# Substitutions in a nanobody against a DUF596 protein

The target is a DUF596 domain-containing protein from *Pasteurella testudinis*.

Target sequence: MKKIKMDILAKSKGRTFIFLFNYFQQSYGCIEDNPRIKDLFLDFIVELMDKGELRLAYKGEYLIGSHREQVDTLKKAWPTHYNEDDPLFDIDNLWWYAYAPAGPVWIYENGDLIWECPA

Starting nanobody, numbered sequentially like the target: QVQLQESGGGLVQAGGSLRLSCAASGSVFFSNPMGWYRQAPGKEREFVAGIKFSGSANYADSVKGRFTISRDNDTVYLQMNSLKPEDTAVYYCAARVLVSRRTLTGETYWGQGTQVTVSS

Computed backbone of the complex, before any changes:
Amino acid sequence: MKKIKMDILAKSKGRTFIFLFNYFQQSYGCIEDNPRIKDLFLDFIVELMDKGELRLAYKGEYLIGSHREQVDTLKKAWPTHYNEDDPLFDIDNLWWYAYAPAGPVWIYENGDLIWECPA
Amino acid sequence: QVQLQESGGGLVQAGGSLRLSCAASGSVFFSNPMGWYRQAPGKEREFVAGIKFSGSANYADSVKGRFTISRDNDTVYLQMNSLKPEDTAVYYCAARVLVSRRTLTGETYWGQGTQVTVSS
Repeated sequence: MKKIKMDILAKSKGRTFIFLFNYFQQSYGCIEDNPRIKDLFLDFIVELMDKGELRLAYKGEYLIGSHREQVDTLKKAWPTHYNEDDPLFDIDNLWWYAYAPAGPVWIYENGDLIWECPA
Repeated sequence: QVQLQESGGGLVQAGGSLRLSCAASGSVFFSNPMGWYRQAPGKEREFVAGIKFSGSANYADSVKGRFTISRDNDTVYLQMNSLKPEDTAVYYCAARVLVSRRTLTGETYWGQGTQVTVSS
């Protein structure tokens, strides 16, 4: 995994996907400027799952299926339209915080788990 | 829980520059958008500039090209160039903080304000 991705992971591990996504944007570009940022971020989640850094879960239960199939569930649910009426509005933070159908269970090398998925 | 402290206001002649700072403190989610609003006497508080944790910035039309917002973690800066008498106002730092997953509520936290006066 590239140094940039390792840095993003280090800053974000143990936290909600809000942090992972915002740090990802700081390095790879903002969603407002690059419409492909969502897909690139979801690919990064698959990479982290493949490397055993996290699993996806919702309300205490792990998602089933291949890593790509699980992440596709996130892709289908992620908002495709943004309202710009509130100048401090961040629909993606709200979505990851409240509406996302899964979140991370972080896996540490000693086997410890940190559950930051929706309860 | 979030406390916002503005600094950098003052008196300046038209055409001059000021740099405002806002330091956020407290134990809350600091990945939220932050920004600046202003309120002149007898007017409604109006949006000036905002910045997301991602670094994405947005501006009111009246300040675009003259003001630059930037962010270093939990400190937000507003560089104000080419100041006009119409920019005279109290400038407020603001942060929108998500406070509950269950109820989907967010709150806007405000600083106490810093006076900017632009003389002609």

All structures and outcomes here come from computation, not measurement.

## Trial 1

Problem: Is Ser56Asp, in the binder's CDR2, predicted to hurt binding?

Solution: Yes, severely. Ser56 touches target Cys30 and hydrogen-bonds to Glu32. The variant has no reliable pose, plausibly because aspartate is repelled by the target's Glu32 and Asp33. The starting sequence remains the working design.

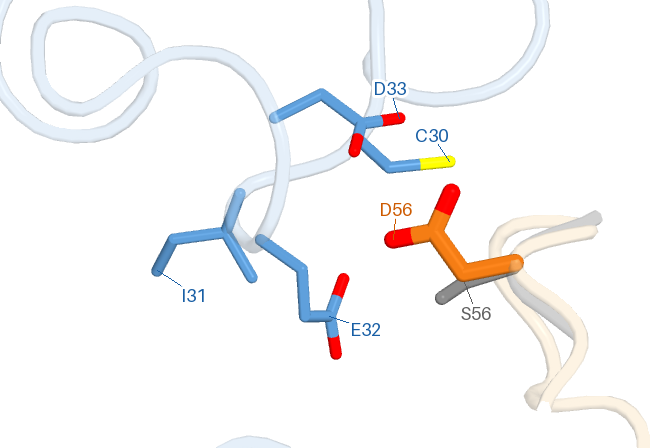
Ser56Asp overlaid on the earlier pose, with the old side chain gray, the new one orange, and target Cys30, Glu32 and Asp33 blue. The close-ups each come from a single predicted structure, whose polar contacts are dashed; only those that persist from model to model count as bonds in the text.

## Trial 2

Problem: With Lys52His+Asn58Val in CDR2, would the modelled complex be more or less stable?

Solution: Far less stable. Lys52 forms a salt bridge with target Glu32, and Asn58 hydrogen-bonds to the backbone of target Pro87. Mostly uncharged histidine and nonpolar valine are poor stand-ins. Either could be responsible, and the variant cannot be placed with confidence.

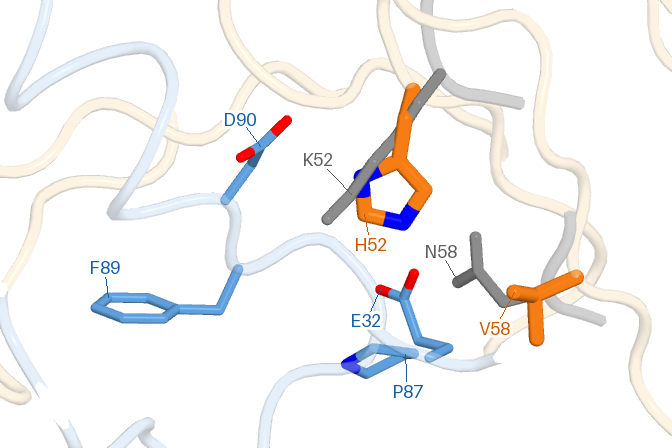
Lys52His+Asn58Val with target Glu32, Pro87 and Asp90.

## Trial 3

Problem: Does Val99Trp, in CDR3, render the binder less effective in the prediction?

Solution: No, about equally effective. Neither side chain contacts the target consistently, so the added bulk seems to offer nothing. Val99 stays.

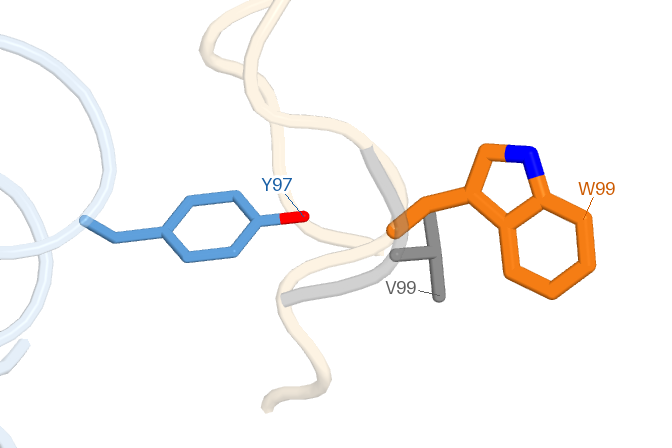
Val99Trp with target Tyr97.

## Trial 4

Problem: Is Pro33Trp, in CDR1, expected to hurt binding?

Solution: Yes, greatly. The compact Pro33 rests against target Leu88. Tryptophan yields no dependable pose, perhaps because its large ring cannot fit there.

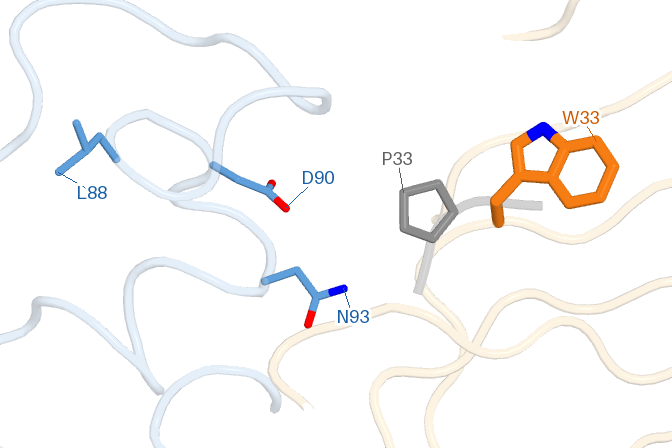
Pro33Trp with target Leu88, Asp90 and Asn93.

## Trial 5

Problem: If Met34Lys+Phe53Gln+Ser100Tyr went in, one per CDR, would the predicted complex be more or less stable?

Solution: Much less stable. Phe53 lies against target Asn22 and Tyr23, while Met34 and Ser100 only graze target Leu88 and Tyr97, respectively. Glutamine gives up a hydrophobic surface, and lysine puts charge at a position usually buried in nanobodies. No trustworthy pose emerges, and the effects cannot be separated.

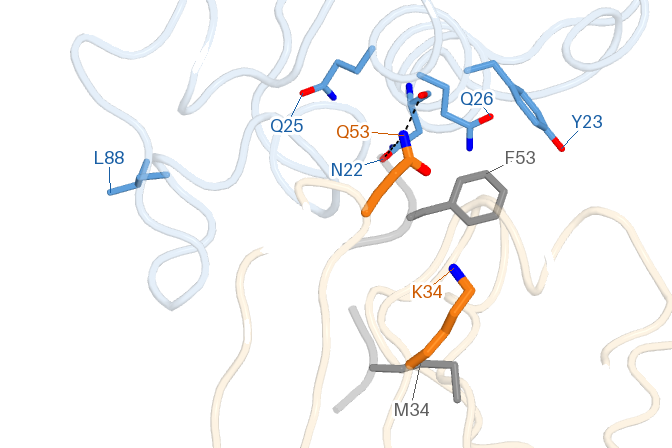
Phe53Gln and Met34Lys with target Asn22, Tyr23 and Leu88.

## Trial 6

Problem: Does Ser56Lys, in CDR2, make the binder less effective at binding in the model?

Solution: No, more effective. Lysine gives up serine's hydrogen bond to target Glu32, but lies along Cys30 and Glu32 and forms a salt bridge with Asp33. Its length and positive charge appear to suit this acidic loop. This becomes the working design.

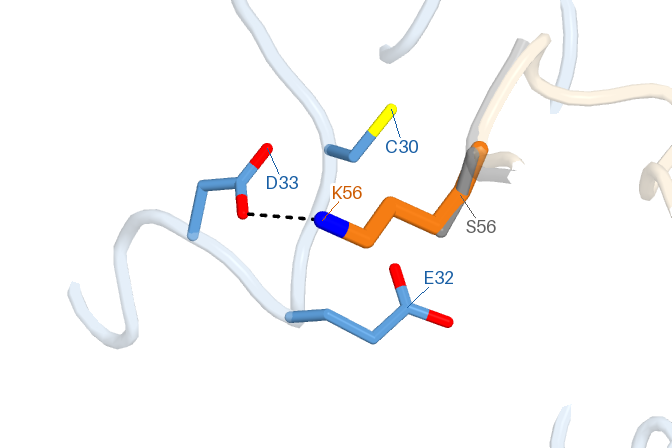
Ser56Lys with target Cys30, Glu32 and Asp33.

## Trial 7

Problem: Does Ser54Thr, in CDR2, hurt predicted binding?

Solution: Yes. Ser54 touches target Gln25, and its backbone hydrogen-bonds to Asn22. Threonine touches both but loses that bond, possibly because its extra methyl group shifts the loop. A new salt bridge from binder Lys52 to target Asp90 does not compensate.

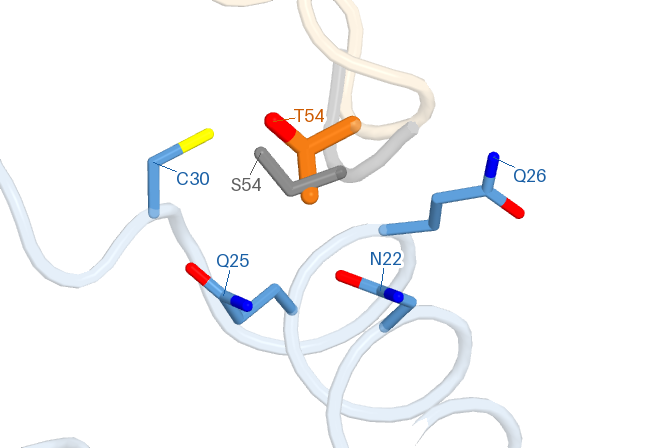
Ser54Thr with target Asn22 and Gln25.

## Trial 8

Problem: With Phe30Glu in CDR1, would the computed complex be more or less stable?

Solution: About equally stable. Packing against target Phe19 gives way to a salt bridge with target Arg15, apparently an even trade. The working design keeps Phe30.

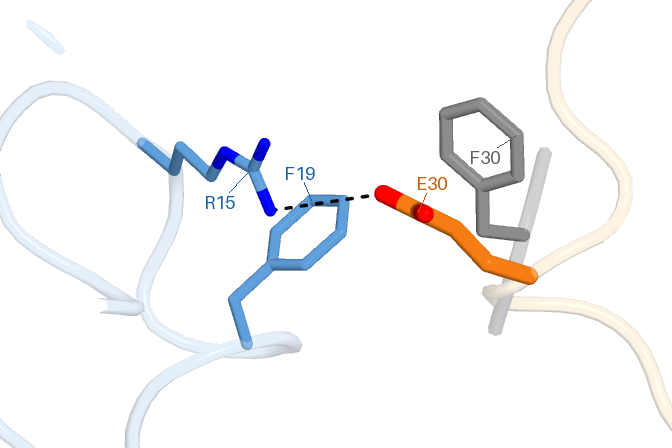
Phe30Glu with target Arg15 and Phe19.

## Trial 9

Problem: Is Ser31Pro+Asn58Thr, in CDR1 and CDR2, predicted to render the binder less effective?

Solution: No, more effective. Proline keeps serine's backbone hydrogen bond to target Asn93 and adds packing against Ile18, Phe19 and Asn22. Its ring may also stiffen the loop. Asn58 by now only brushes target Pro87, and threonine makes no lasting contact. Binder Phe53 gains packing against target Gln26. Neither substitution is tested alone, and both join the working design.

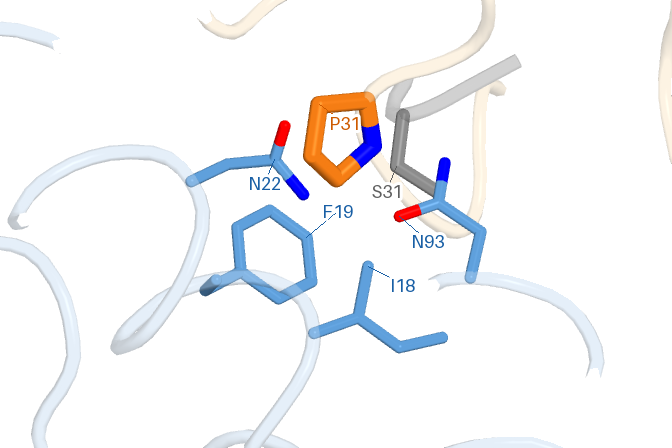
Ser31Pro with target Ile18, Phe19, Asn22 and Asn93.

## Trial 10

Problem: Is Ser54Arg, in CDR2, expected to hurt binding?

Solution: Yes, badly. Serine sits close against target Asn22 and Gln25, and with arginine no convincing pose is found. Limited room would account for both this result and threonine's.

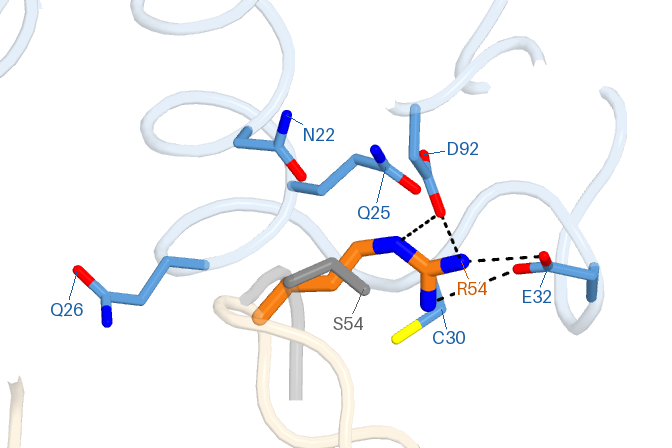
Ser54Arg with target Asn22, Gln25 and Glu32.

## Trial 11

Problem: If Phe53Leu+Ser54His+Ser100Gly went into CDR2 and CDR3, would the modelled complex be more or less stable?

Solution: Far less stable. Leu53 loses phenylalanine's packing against target Tyr23 and Gln26. His54 hydrogen-bonds to target Asn22, Gln25 and Glu32, but serine's backbone bond is gone. Gly100, like serine, hardly meets the target. Binder Pro31 loses its packing, while new contacts form around target Leu88 and Phe89. Extra hydrogen bonds evidently do not guarantee a better predicted fit.

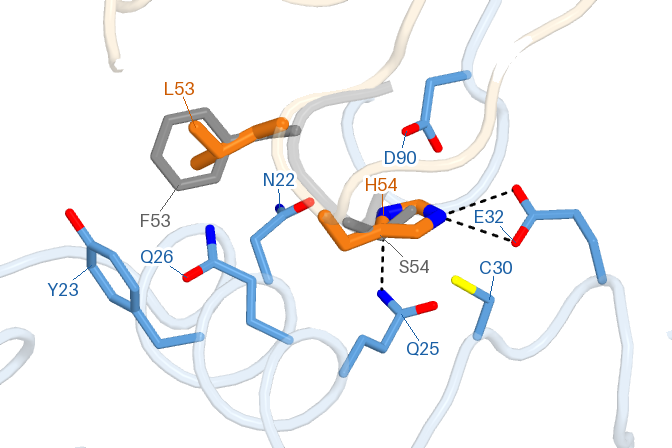
Ser54His and Phe53Leu with target Asn22, Tyr23, Gln25 and Glu32.

## Trial 12

Problem: Does Phe53Leu alone render the binder less effective in the prediction?

Solution: No, about equally effective. Leucine keeps the packing against target Asn22 and Tyr23 and the backbone bond to Gln26, so an aromatic ring seems optional. Binder Pro31 again loses its packing, while contacts appear with target Phe89, Asp90 and Asn93. The previous trial's drop therefore probably involves Ser54His or Ser100Gly. Phe53 stays.

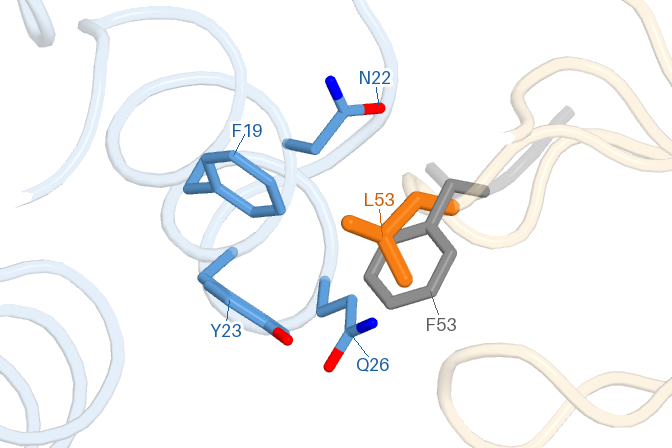
Phe53Leu with target Asn22, Tyr23 and Gln26.

## Trial 13

Problem: Does Gly50Thr+Arg96Leu+Leu98Phe, spanning CDR2 and CDR3, hurt predicted binding?

Solution: Yes. Arg96 forms a salt bridge with target Asp86 and leans on Leu88, and leucine does neither. Phe98 keeps target Leu94 but loses Tyr97, and Thr50 lacks glycine's faint contact with Leu88. Binder Pro31 also loses its hydrogen bond to target Asn93. The missing salt bridge is a plausible cause, though not an isolated one.

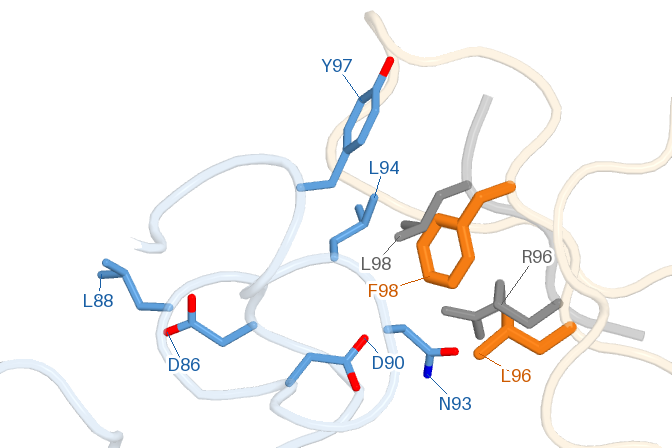
Leu98Phe and Arg96Leu with target Asp86, Leu88, Leu94 and Tyr97.

## Trial 14

Problem: With Phe30Trp+Ser54Asn in CDR1 and CDR2, would the computed complex be more or less stable?

Solution: Less stable. Phe30 now rests on target Ile18 and Tyr97, whereas tryptophan only skims Phe19. Asn54 keeps the backbone bond to target Asn22 and adds hydrogen bonds to Gln25 and Glu32. Lost packing at 30 or crowding at 54 could outweigh those gains.

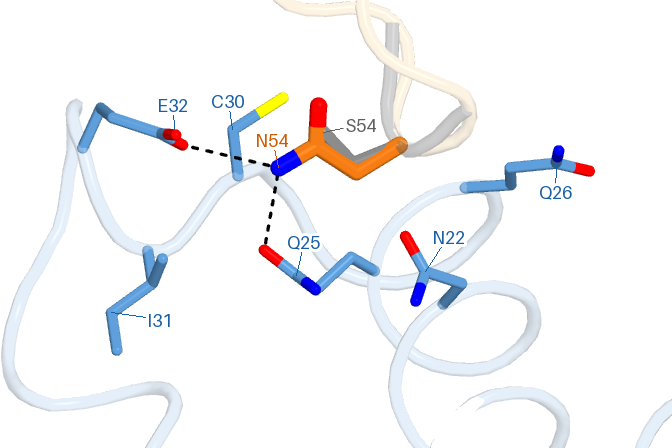
Ser54Asn with target Asn22, Gln25 and Glu32.

## Trial 15

Problem: Is Ser54Thr predicted to render the binder less effective now that it carries Pro31 and Thr58?

Solution: Yes, far less effective. As before, the backbone bond to target Asn22 disappears and binder Lys52 pairs with target Asp90. These contacts do not explain why the penalty is larger this time.

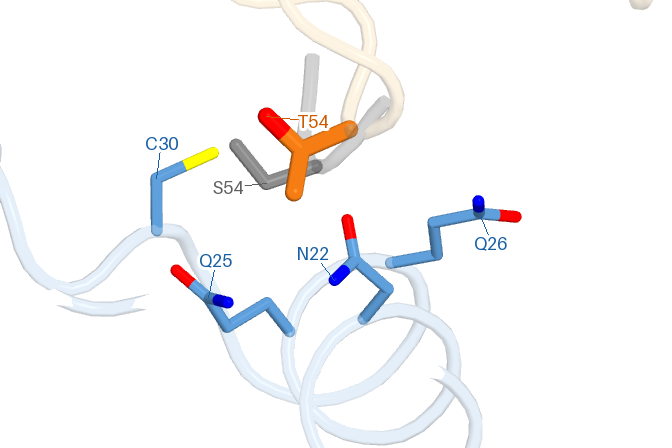
Ser54Thr with target Asn22, Gln25 and Gln26.

## Trial 16

Problem: Is Lys56Tyr+Ser100Asp+Gly106Leu, in CDR2 and CDR3, expected to hurt binding?

Solution: No, it helps. Tyrosine gives up lysine's salt bridge but lies across target Cys30, Glu32 and Asp33, suggesting that this loop rewards coverage as well as charge. Leu106 reaches target Phe89, a hydrophobic contact that glycine lacks. Asp100 has no consistent partner, where serine grazed target Tyr97. Elsewhere, binder Phe30 and Leu104 each gain packing, while Pro31 and Phe53 lose some. The three substitutions share the credit and enter the working design.

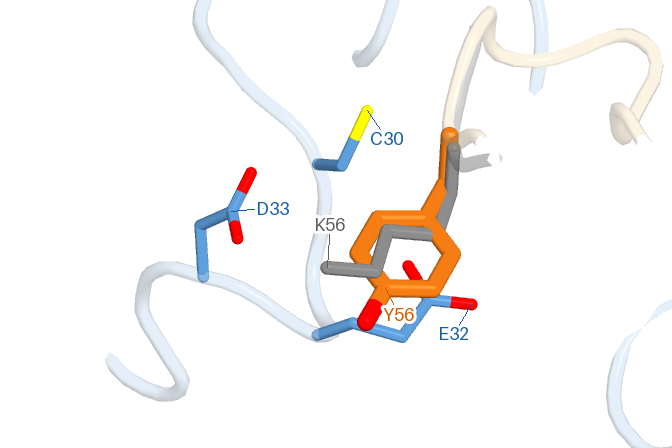
Lys56Tyr with target Cys30, Glu32 and Asp33.

## The final design

The best design carries Ser31Pro+Ser56Tyr+Asn58Thr+Ser100Asp+Gly106Leu. It is predicted to bind far better than the start, with a confidently modelled interface.

Final sequence: QVQLQESGGGLVQAGGSLRLSCAASGSVFFPNPMGWYRQAPGKEREFVAGIKFSGYATYADSVKGRFTISRDNDTVYLQMNSLKPEDTAVYYCAARVLVDRRTLTLETYWGQGTQVTVSS

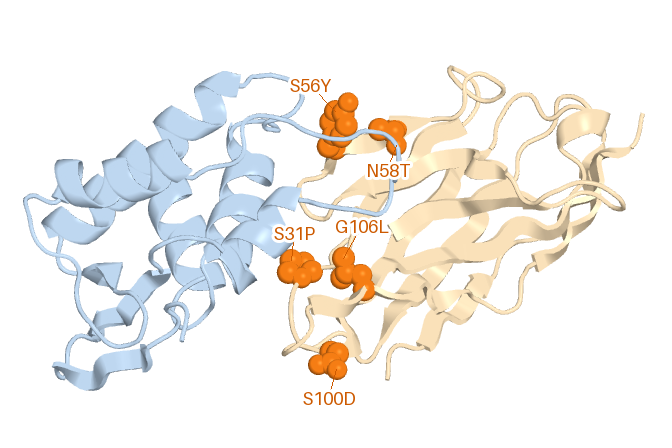
The final complex, with the target pale blue, the binder pale orange and side chains that differ from the start as orange spheres.

## What this target wants

The predictions favor hydrophobic cover on the target's helices. Binder Phe30 and Pro31 meet target Ile18, and Pro31 also meets Phe19. Phenylalanine or leucine at binder position 53 lies against target Asn22 and Tyr23, while binder Leu98, Arg101 and Leu104 gather around target Tyr97. The target's Pro87–Phe89 loop takes similar cover from binder Pro33, Tyr37, Phe47 and Leu106.

Near the target's acidic residues, the favored designs keep binder Lys52 paired with target Glu32 and binder Arg96 with target Asp86. Position 56 favors a long or broad side chain, lysine or tyrosine. Position 54 favors small serine, one of three binder residues, with Pro31 and Phe53, whose backbones hydrogen-bond to the target.

The predictions argue against aspartate at 56, tryptophan at 33 and anything larger than serine at 54. They also discourage removing the positive charges at 52 and 96, although those were only changed alongside other substitutions.